# Single replacements in an antibody Fv against a peptidase

The target is a peptidase with this sequence: MLSEHFSESEMSCHHCGQLPAGGISGVLLDGLERLRTIVGKPIYVTNAYRCPEHNAAVGGVSNSQHVHGTAADIYVDGMGVWELANICKQIFDGVGEYYGQEFVHVDMRDNGNSTGVYLWDDQE

The starting Fv, numbered sequentially along each chain, is: VH: QVQLQESGAGLVKPSETLSLTCGVAGGSIRGFYWSWIRQPPGKGLEWIGEISSSGIIDYNPSLKSRVTISVDTSKSQFSLKLSSVTAADTAVYYCARNDYIRDDSNLIDYWGQGTLVTVSS VL: DIQMTQSPSILSASVGDRVTITCRASQSINKFLAWYQQKPGKAPTLVIYDASKLQSGVPSRFSGTESGTEFTLTISSLQPDDFATYYCQQSFDYPWTFGQGTKLEIK

Predicted structure:
């Protein structure tokens, strides 16, 4: 277990099965654990670390936060994207609202030091 | 509005180190990538590299052995050093912001005015 | 490195013309293509990002489209202020690379 509620397996790349060389960001894990406490329900991770090969295969940019082990795509059963994202805005440096795929992207692009949240959605 | 300003010596001798600083005003240095891009007189644009406020760096492979980019968040500045310069390094040097708001998007939305650096004996 | 090839290198046109500039990537770059305008002695300015999205403050006569690895900048009715050099740039994979430029000149 990388933290109380988050395993190596769920945070590992779907393609290579591994974690990044420096491990998953501790600040990201702390944010996820804080979120877990606030929502009081399991947080499901659909995607976390993406190795460079997998990241390219899914059409991601080469400087994606997922490639650095600083991002996770998450959902909570019974909680909509808007509701989950509003909580995530209080914790994470970056928050992406993906209504079409029903997940929230969270990242610690500033190592938890952002003075404001970087917010976007897929409703363009 | 965010404003970027390059500063540094405009004349550098061959084999020495080109050194530039970019000051960031009117906005946060955090949460973005900060880029250096150059343009030889009358020629096209070449990306040199970029740095995040947390220190994640990427360099153009063609320059990687000679380039160092750094950031000082407390001064809202980032810097370029290019060692062992030749006449081929004469260019206008731009600092720029990569607005990395979306994890799946990069866009260079603010550019400095540029500063000409001439490499000459 | 991903090569970006622009055409034409020079385009002569008159005020009111519809003009089209093309940029082709050497491989798939998804939507990660930007267009810049540069006037003599000035820094480039962003016109289009993500292949088709108009940057804030840019006139609606500018538009971008994509088809596979081919990207197009269109100016629907050319204005005097639009005579400049235009660059495409990919941001899919490092290093970020630019097309060689298209100079749009008054006829």
């Amino acid at each position: 277990m990388l933290s109380e509620h988050f395993s190596e397996s769920e945070m590992s790349c779907h393609h290579c099965g591994q974690l990044p060389a420096g491990g998953i960001s501790g600040v990201l894990l702390d944010g996820l654990e804080r979120l877990r406490t606030i929502v009081g329900k399991p947080i499901y991770v659909t995607n976390a670390y993406r190795c460079p090969e997998h990241n390219a295969a899914v059409g991601g940019v080469s400087n994606s936060q997922h490639v650095h082990g600083t991002a996770a795509d998450i959902y909570v059963d019974g909680m909509g994207v808007w509701e989950l994202a509003n909580i995530c805005k209080q914790i994470f440096d970056g928050v992406g609202e993906y209504y079409g795929q029903e997940f929230v992207h969270v990242d610690m692009r500033d190592n938890g030091n952002s003075t404001g949240v970087y917010l976007w959605d897929d409703q363009e | 509005q965010v404003q970027l300003q390059e500063s540094g010596a405009g004349l550098v001798k061959p084999s020495e180190t080109l050194s530039l600083t970019c000051g960031v005003a009117g906005g946060s240095i955090r949460g973005f990538y900060w880029s250096w891009i150059r343009q030889p007189p009358g020629k096209g644009l070449e990306w040199i590299g970029e740095i995040s406020s947390s220190g994640i760096i990427d360099y153009n492979p063609s320059l990687k052995s000679r380039v160092t980019i750094s950031v000082d968040t407390s001064k809202s500045q980032f810097s370029l050093k290019l060692s062992s310069v030749t006449a081929a390094d004469t260019a206008v040097y731009y600092c720029a912001r990569n607005d990395y708001i979306r994890d799946d998007s990069n866009l260079i939305d603010y550019w400095g005015q540029g500063t000409l650096v001439t490499v000459s004996s | 490195d991903i090569q970006m090839t622009q055409s034409p290198s020079i385009l002569s046109a008159s005020v009111g013309d519809r003009v089209t500039i093309t940029c082709r990537a050497s491989q798939s770059i998804n939507k990660f293509l930007a267009w810049y305008q540069q006037k003599p002695g000035k820094a480039p300015t962003l016109v289009i990002y993500d292949a088709s999205k108009l940057q804030s403050g840019v006139p609606s006569r500018f538009s971008g489209t994509e088809s596979g690895t081919e990207f197009t900048l269109t100016i629907s009715s050319l204005q005097p202020d639009d005579f400049a050099t235009y660059y495409c740039q990919q941001s899919f994979d490092y290093p970020w690379t630019f097309g060689q430029g298209t100079k749009l000149e008054i006829k």

All structures and outcomes here are computed predictions, and none has been confirmed by experiment.

## Candidate 1: VH S53N

VH S53N, within CDR-H2, is predicted to disfavor binding relative to the starting design, which serves as the template until a candidate improves on it. The serine forms a hydrogen bond with target D110. The variant cannot be placed reliably, but asparagine may be too long to reproduce that bond.

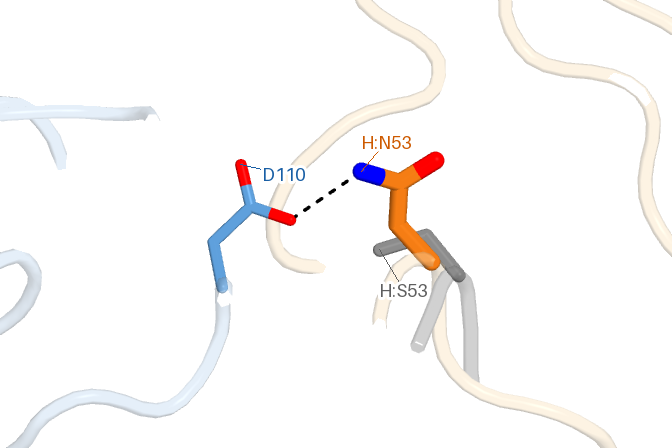
VH S53N beside target D110, with the old side chain in gray, the new one in orange and the target in blue. These views use one predicted model apiece and draw its polar contacts as dashes; a bond that most other predictions lack is treated as absent in the text.

## Candidate 2: VH D103Q

The predicted outcome of VH D103Q is a loss of binding. This CDR-H3 aspartate lies against target S64, Q65, H105 and W120, hydrogen bonding to S64 and the Q65 backbone. Glutamine removes a negative charge near target D107, yet its binding geometry is uncertain. The aspartate's fit probably outweighs any repulsion.

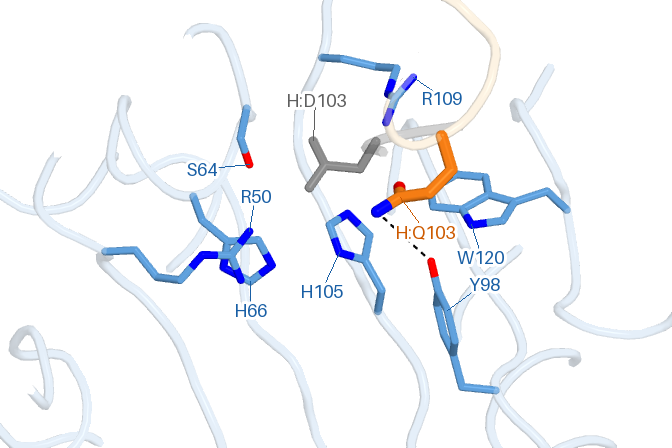
VH D103Q among target S64, H66, H105 and W120.

## Candidate 3: VH Y33N

The VH Y33N variant is predicted to bind less avidly than the template. The CDR-H1 tyrosine only grazes target N63, Q65 and H68, and the variant gives no dependable structure, so the contacts leave this loss unexplained.

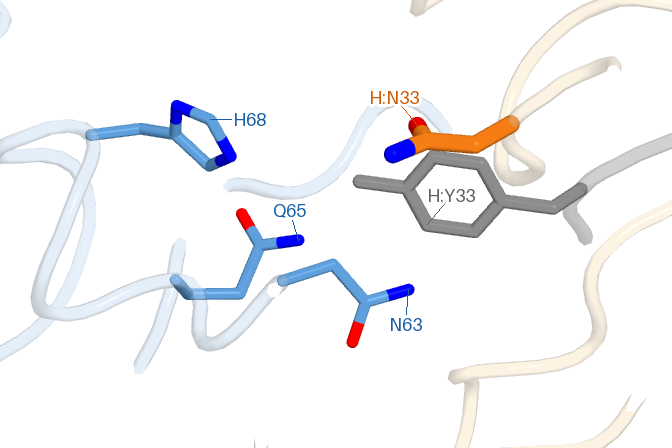
VH Y33N with target N63, Q65 and H68.

## Candidate 4: VH I101R

VH I101R, in CDR-H3, is expected to leave affinity intact. Both residues hydrogen bond to target R109 through their own backbone, which may explain the tolerance. Arginine adds packing against target Y118 and VH R30 gains a salt bridge to target D110, while VH Y100 loses its packing against target R109. The template keeps isoleucine.

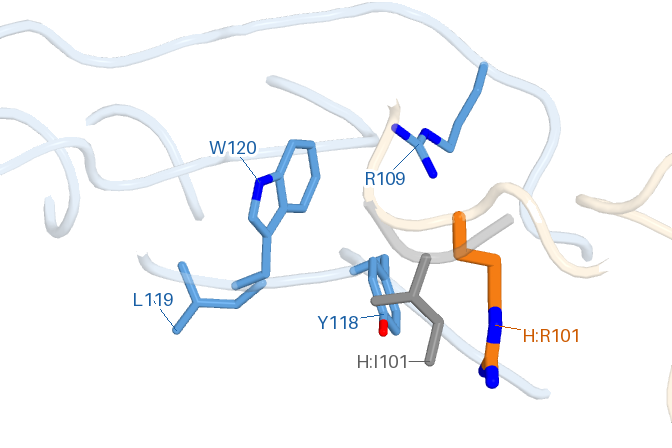
VH I101R with target R109, Y118, L119 and W120.

## Candidate 5: VL F92V

VL F92V, within CDR-L3, disfavors binding in the prediction. Phenylalanine rests on target G59 and shares a main-chain hydrogen bond with target S62. Glycine leaves the backbone exposed for a flat ring to cover, and valine may be too short to do so, although its position is unresolved.

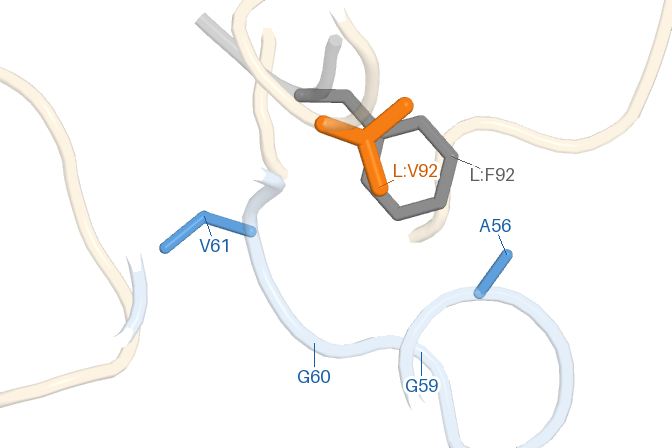
VL F92V with target A56, G59, G60 and V61.

## Candidate 6: VH D104Y

The computed outcome of VH D104Y is a loss of binding. This CDR-H3 aspartate makes only marginal contact with target V61 and Y98, and no trustworthy arrangement emerges for the variant. A bulky ring may crowd the site, but the contacts do not establish a cause.

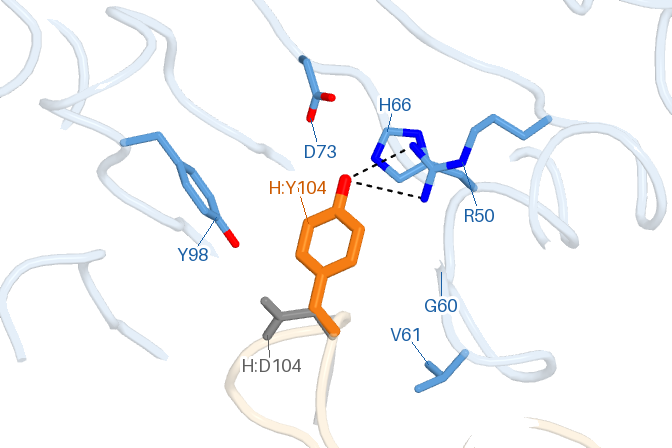
VH D104Y among target R50, V61, H66 and Y98.

## Candidate 7: VH S54W

The VH S54W variant is predicted to bind far more avidly than the template. Serine in this CDR-H2 position scarcely reaches target R109 and N111, whereas tryptophan packs against R109. A broad indole ring suits arginine's flat, charged group, which plausibly accounts for the gain.

Elsewhere, VH R30 gains a salt bridge to target D110, VL F92 reaches target G60, and VL D93 hydrogen bonds to target S62. VH G31 and S53 lose their bonds to target D110, and VH I56 leaves target H68. This candidate becomes the template.

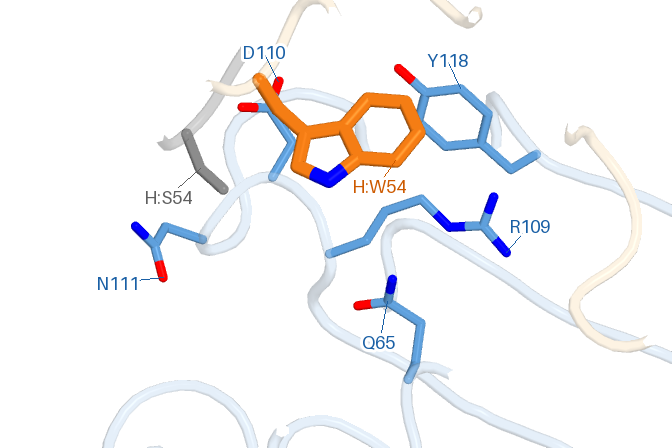
VH S54W with target R109, D110, N111 and Y118.

## Candidate 8: VL D93H

VL D93H, in CDR-L3, is expected to leave affinity about the same. Aspartate touches and hydrogen bonds to target S62, while histidine lies against target A56 and bonds to the backbone of target G60. Contacts elsewhere are both gained and lost, and the exchanges appear to balance. The template keeps aspartate.

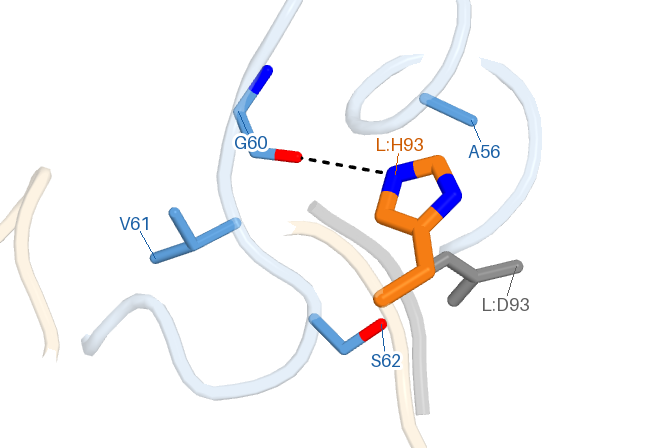
VL D93H with target A56, G60, V61 and S62.

## Candidate 9: VH D103S

VH D103S is predicted to strongly disfavor binding. The variant has no reliable placement, but serine is probably too small to preserve aspartate's bonds to target S64 and Q65 along with its packing against target H105 and W120. Longer and shorter neutral residues both fare worse, suggesting that the site depends on aspartate's shape, its charge or both.

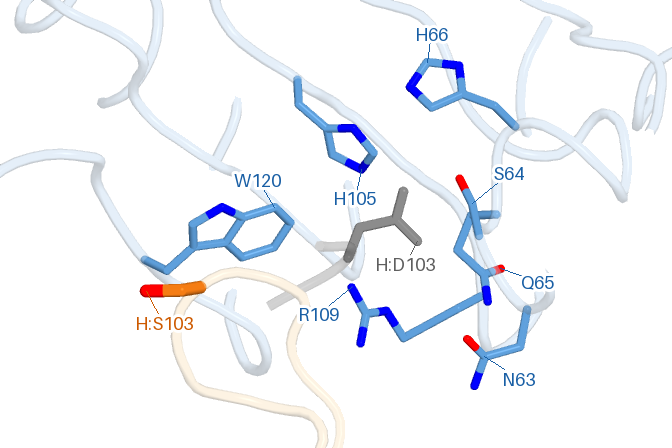
VH D103S, laid onto the template's pose, with target S64, Q65, H105 and W120.

## Candidate 10: VL Y94P

The predicted outcome of VL Y94P is a large loss of binding. This CDR-L3 tyrosine packs against and hydrogen bonds to target N63, while its backbone bonds to target S62. Proline lacks both the aromatic ring and a backbone NH, and it restricts the loop's shape. Any of these could matter, and the modelled variant is too uncertain to separate them.

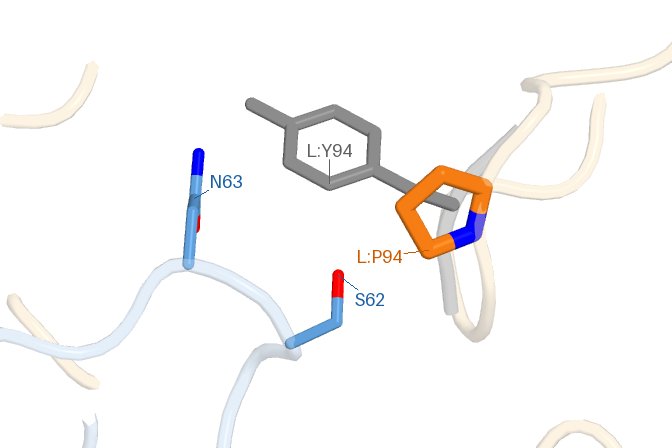
VL Y94P with target S62 and N63.

## Candidate 11: VH G31I

The VH G31I variant is expected to bind more avidly than the template. Glycine in this CDR-H1 position only brushes target Y118. Isoleucine packs against target V117 and Y118 and forms a backbone hydrogen bond to Y118, so covering this hydrophobic patch is a likely source of the gain. Next door, VH R30 trades its salt bridge with target D110 for a backbone bond to target Y118. The replacement joins VH S54W in the template.

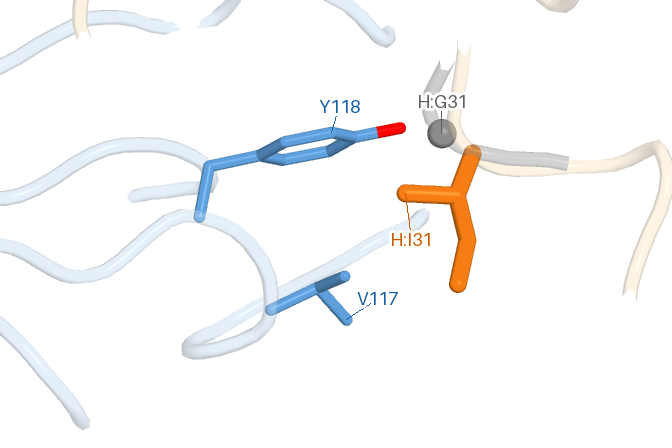
VH G31I with target V117 and Y118.

## Candidate 12: VL F32H

VL F32H, in CDR-L1, is expected to raise affinity. Both rings sit against target V61, and the only added contact is between VL N30 and target G59. The smaller, more polar ring may let the loop settle closer, though the contacts explain little of the gain. This replacement is also carried forward.

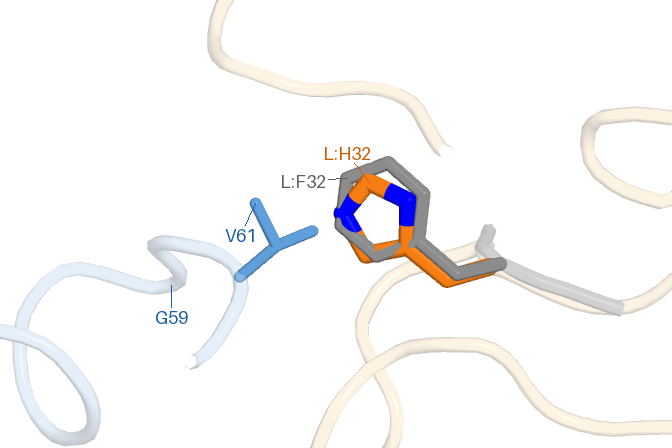
VL F32H with target G59 and V61.

## Candidate 13: VH W54S

VH W54S, which restores the starting residue, is predicted to strongly disfavor binding. In the current template, tryptophan spans target R109, D110 and Y118, whereas serine hardly meets R109 and D110. VH Y100 also loses a hydrogen bond to target Q65 while gaining packing against target N63. The reversal supports the inference that the large ring's coverage matters, and tryptophan stays.

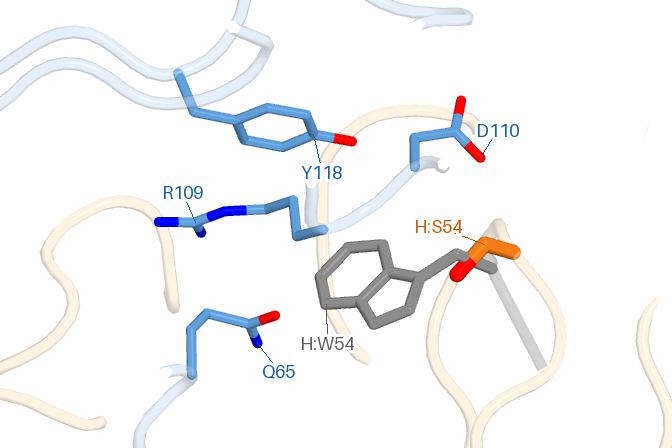
VH W54S with target Q65, R109, D110 and Y118.

## Candidate 14: VL Y94P

On the updated template, the computed outcome of VL Y94P is again a large loss of binding, with no well-defined complex. Here tyrosine packs against target N63 without hydrogen bonding to it, and retains its backbone bond to target S62. The penalty therefore seems to arise from packing or the backbone more than from a bond to N63.

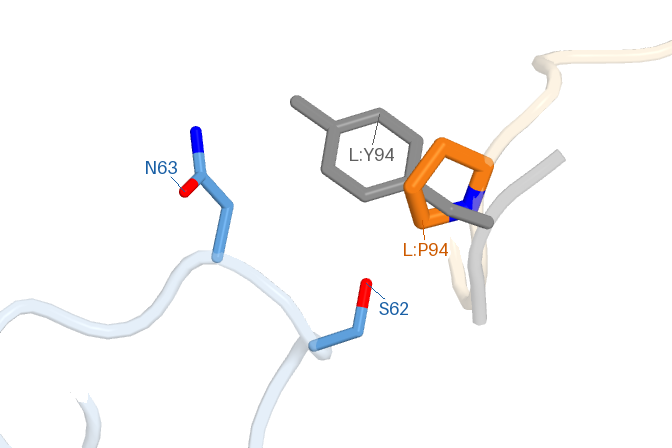
VL Y94P beside target S62 and N63.

## Candidate 15: VH R102S

The VH R102S variant is predicted to bind less avidly than the template. Serine keeps this CDR-H3 position in contact with target W120 but loses arginine's hydrogen bond to the backbone of target D121, presumably for lack of reach. VH D104 also loses its bond to target Y98, and VL N30 its packing against target G59. Arginine is retained.

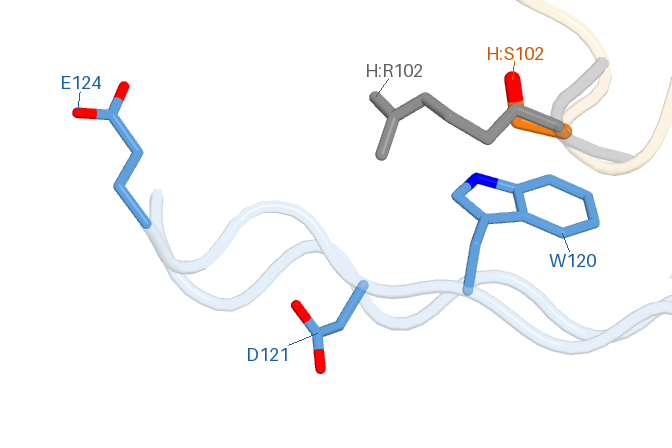
VH R102S with target W120, D121 and E124.

## Candidate 16: VH I31V

VH I31V is expected to leave affinity essentially intact. Valine still lies against target Y118, although the backbone bond to it and the contact with target V117 disappear. Together with glycine's poorer showing, this suggests that hydrophobic contact with Y118 is the main requirement here. The template keeps isoleucine.

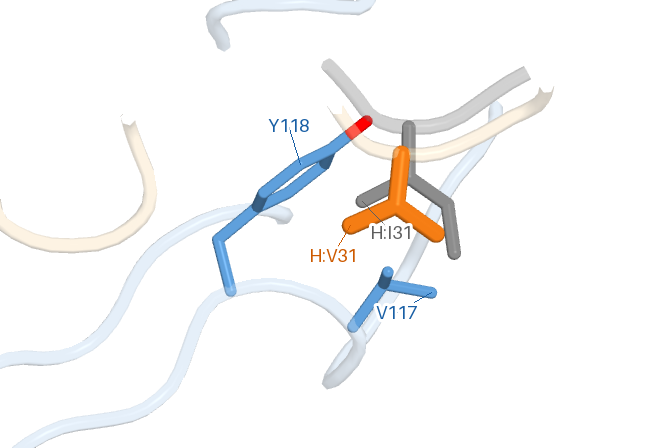
VH I31V with target V117 and Y118.

## What this target wants from a binder

The best design is candidate 12, which carries VH S54W, VH G31I and VL F32H. It has a confidently modelled interface and is predicted to bind far better than the starting Fv.

Its sequence is: VH: QVQLQESGAGLVKPSETLSLTCGVAGGSIRIFYWSWIRQPPGKGLEWIGEISSWGIIDYNPSLKSRVTISVDTSKSQFSLKLSSVTAADTAVYYCARNDYIRDDSNLIDYWGQGTLVTVSS VL: DIQMTQSPSILSASVGDRVTITCRASQSINKHLAWYQQKPGKAPTLVIYDASKLQSGVPSRFSGTESGTEFTLTISSLQPDDFATYYCQQSFDYPWTFGQGTKLEIK

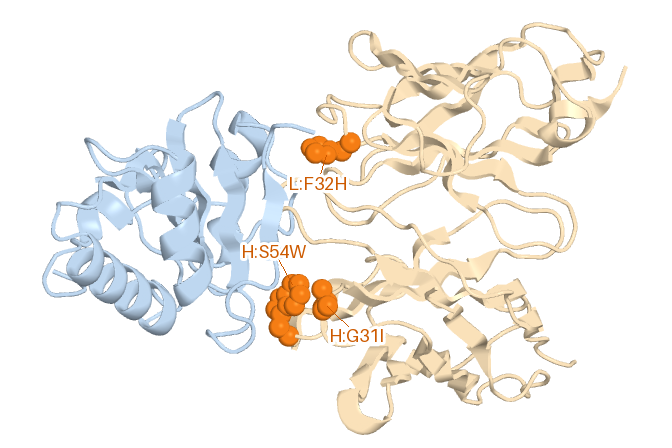
The whole final complex, with the target in pale blue, the binder in pale orange and the side chains that differ from the start as orange spheres.

The predictions favor a large aromatic residue at VH 54, where tryptophan covers target R109, D110 and Y118, and a branched hydrophobic residue at VH 31 against target Y118. In CDR-H3 they favor aspartate at VH 103, fitted among target S64, Q65, H105 and W120, flanked by arginine at VH 102 and aspartate at VH 104. VH Y100 and N106 add hydrogen bonds around target N63, although no candidate tests them.

Along the target's G59 to N63 loop, the predictions favor rings: histidine at VL 32, phenylalanine at VL 92 and tyrosine at VL 94. There is more freedom at VH 101, which accepts arginine, and VL 93, which accepts histidine.

The replacements to avoid most, by predicted binding, are serine at VH 54 or VH 103 and proline at VL 94. Asparagine at VH 33 or VH 53, serine at VH 102, glutamine at VH 103, tyrosine at VH 104 and valine at VL 92 are also disfavored.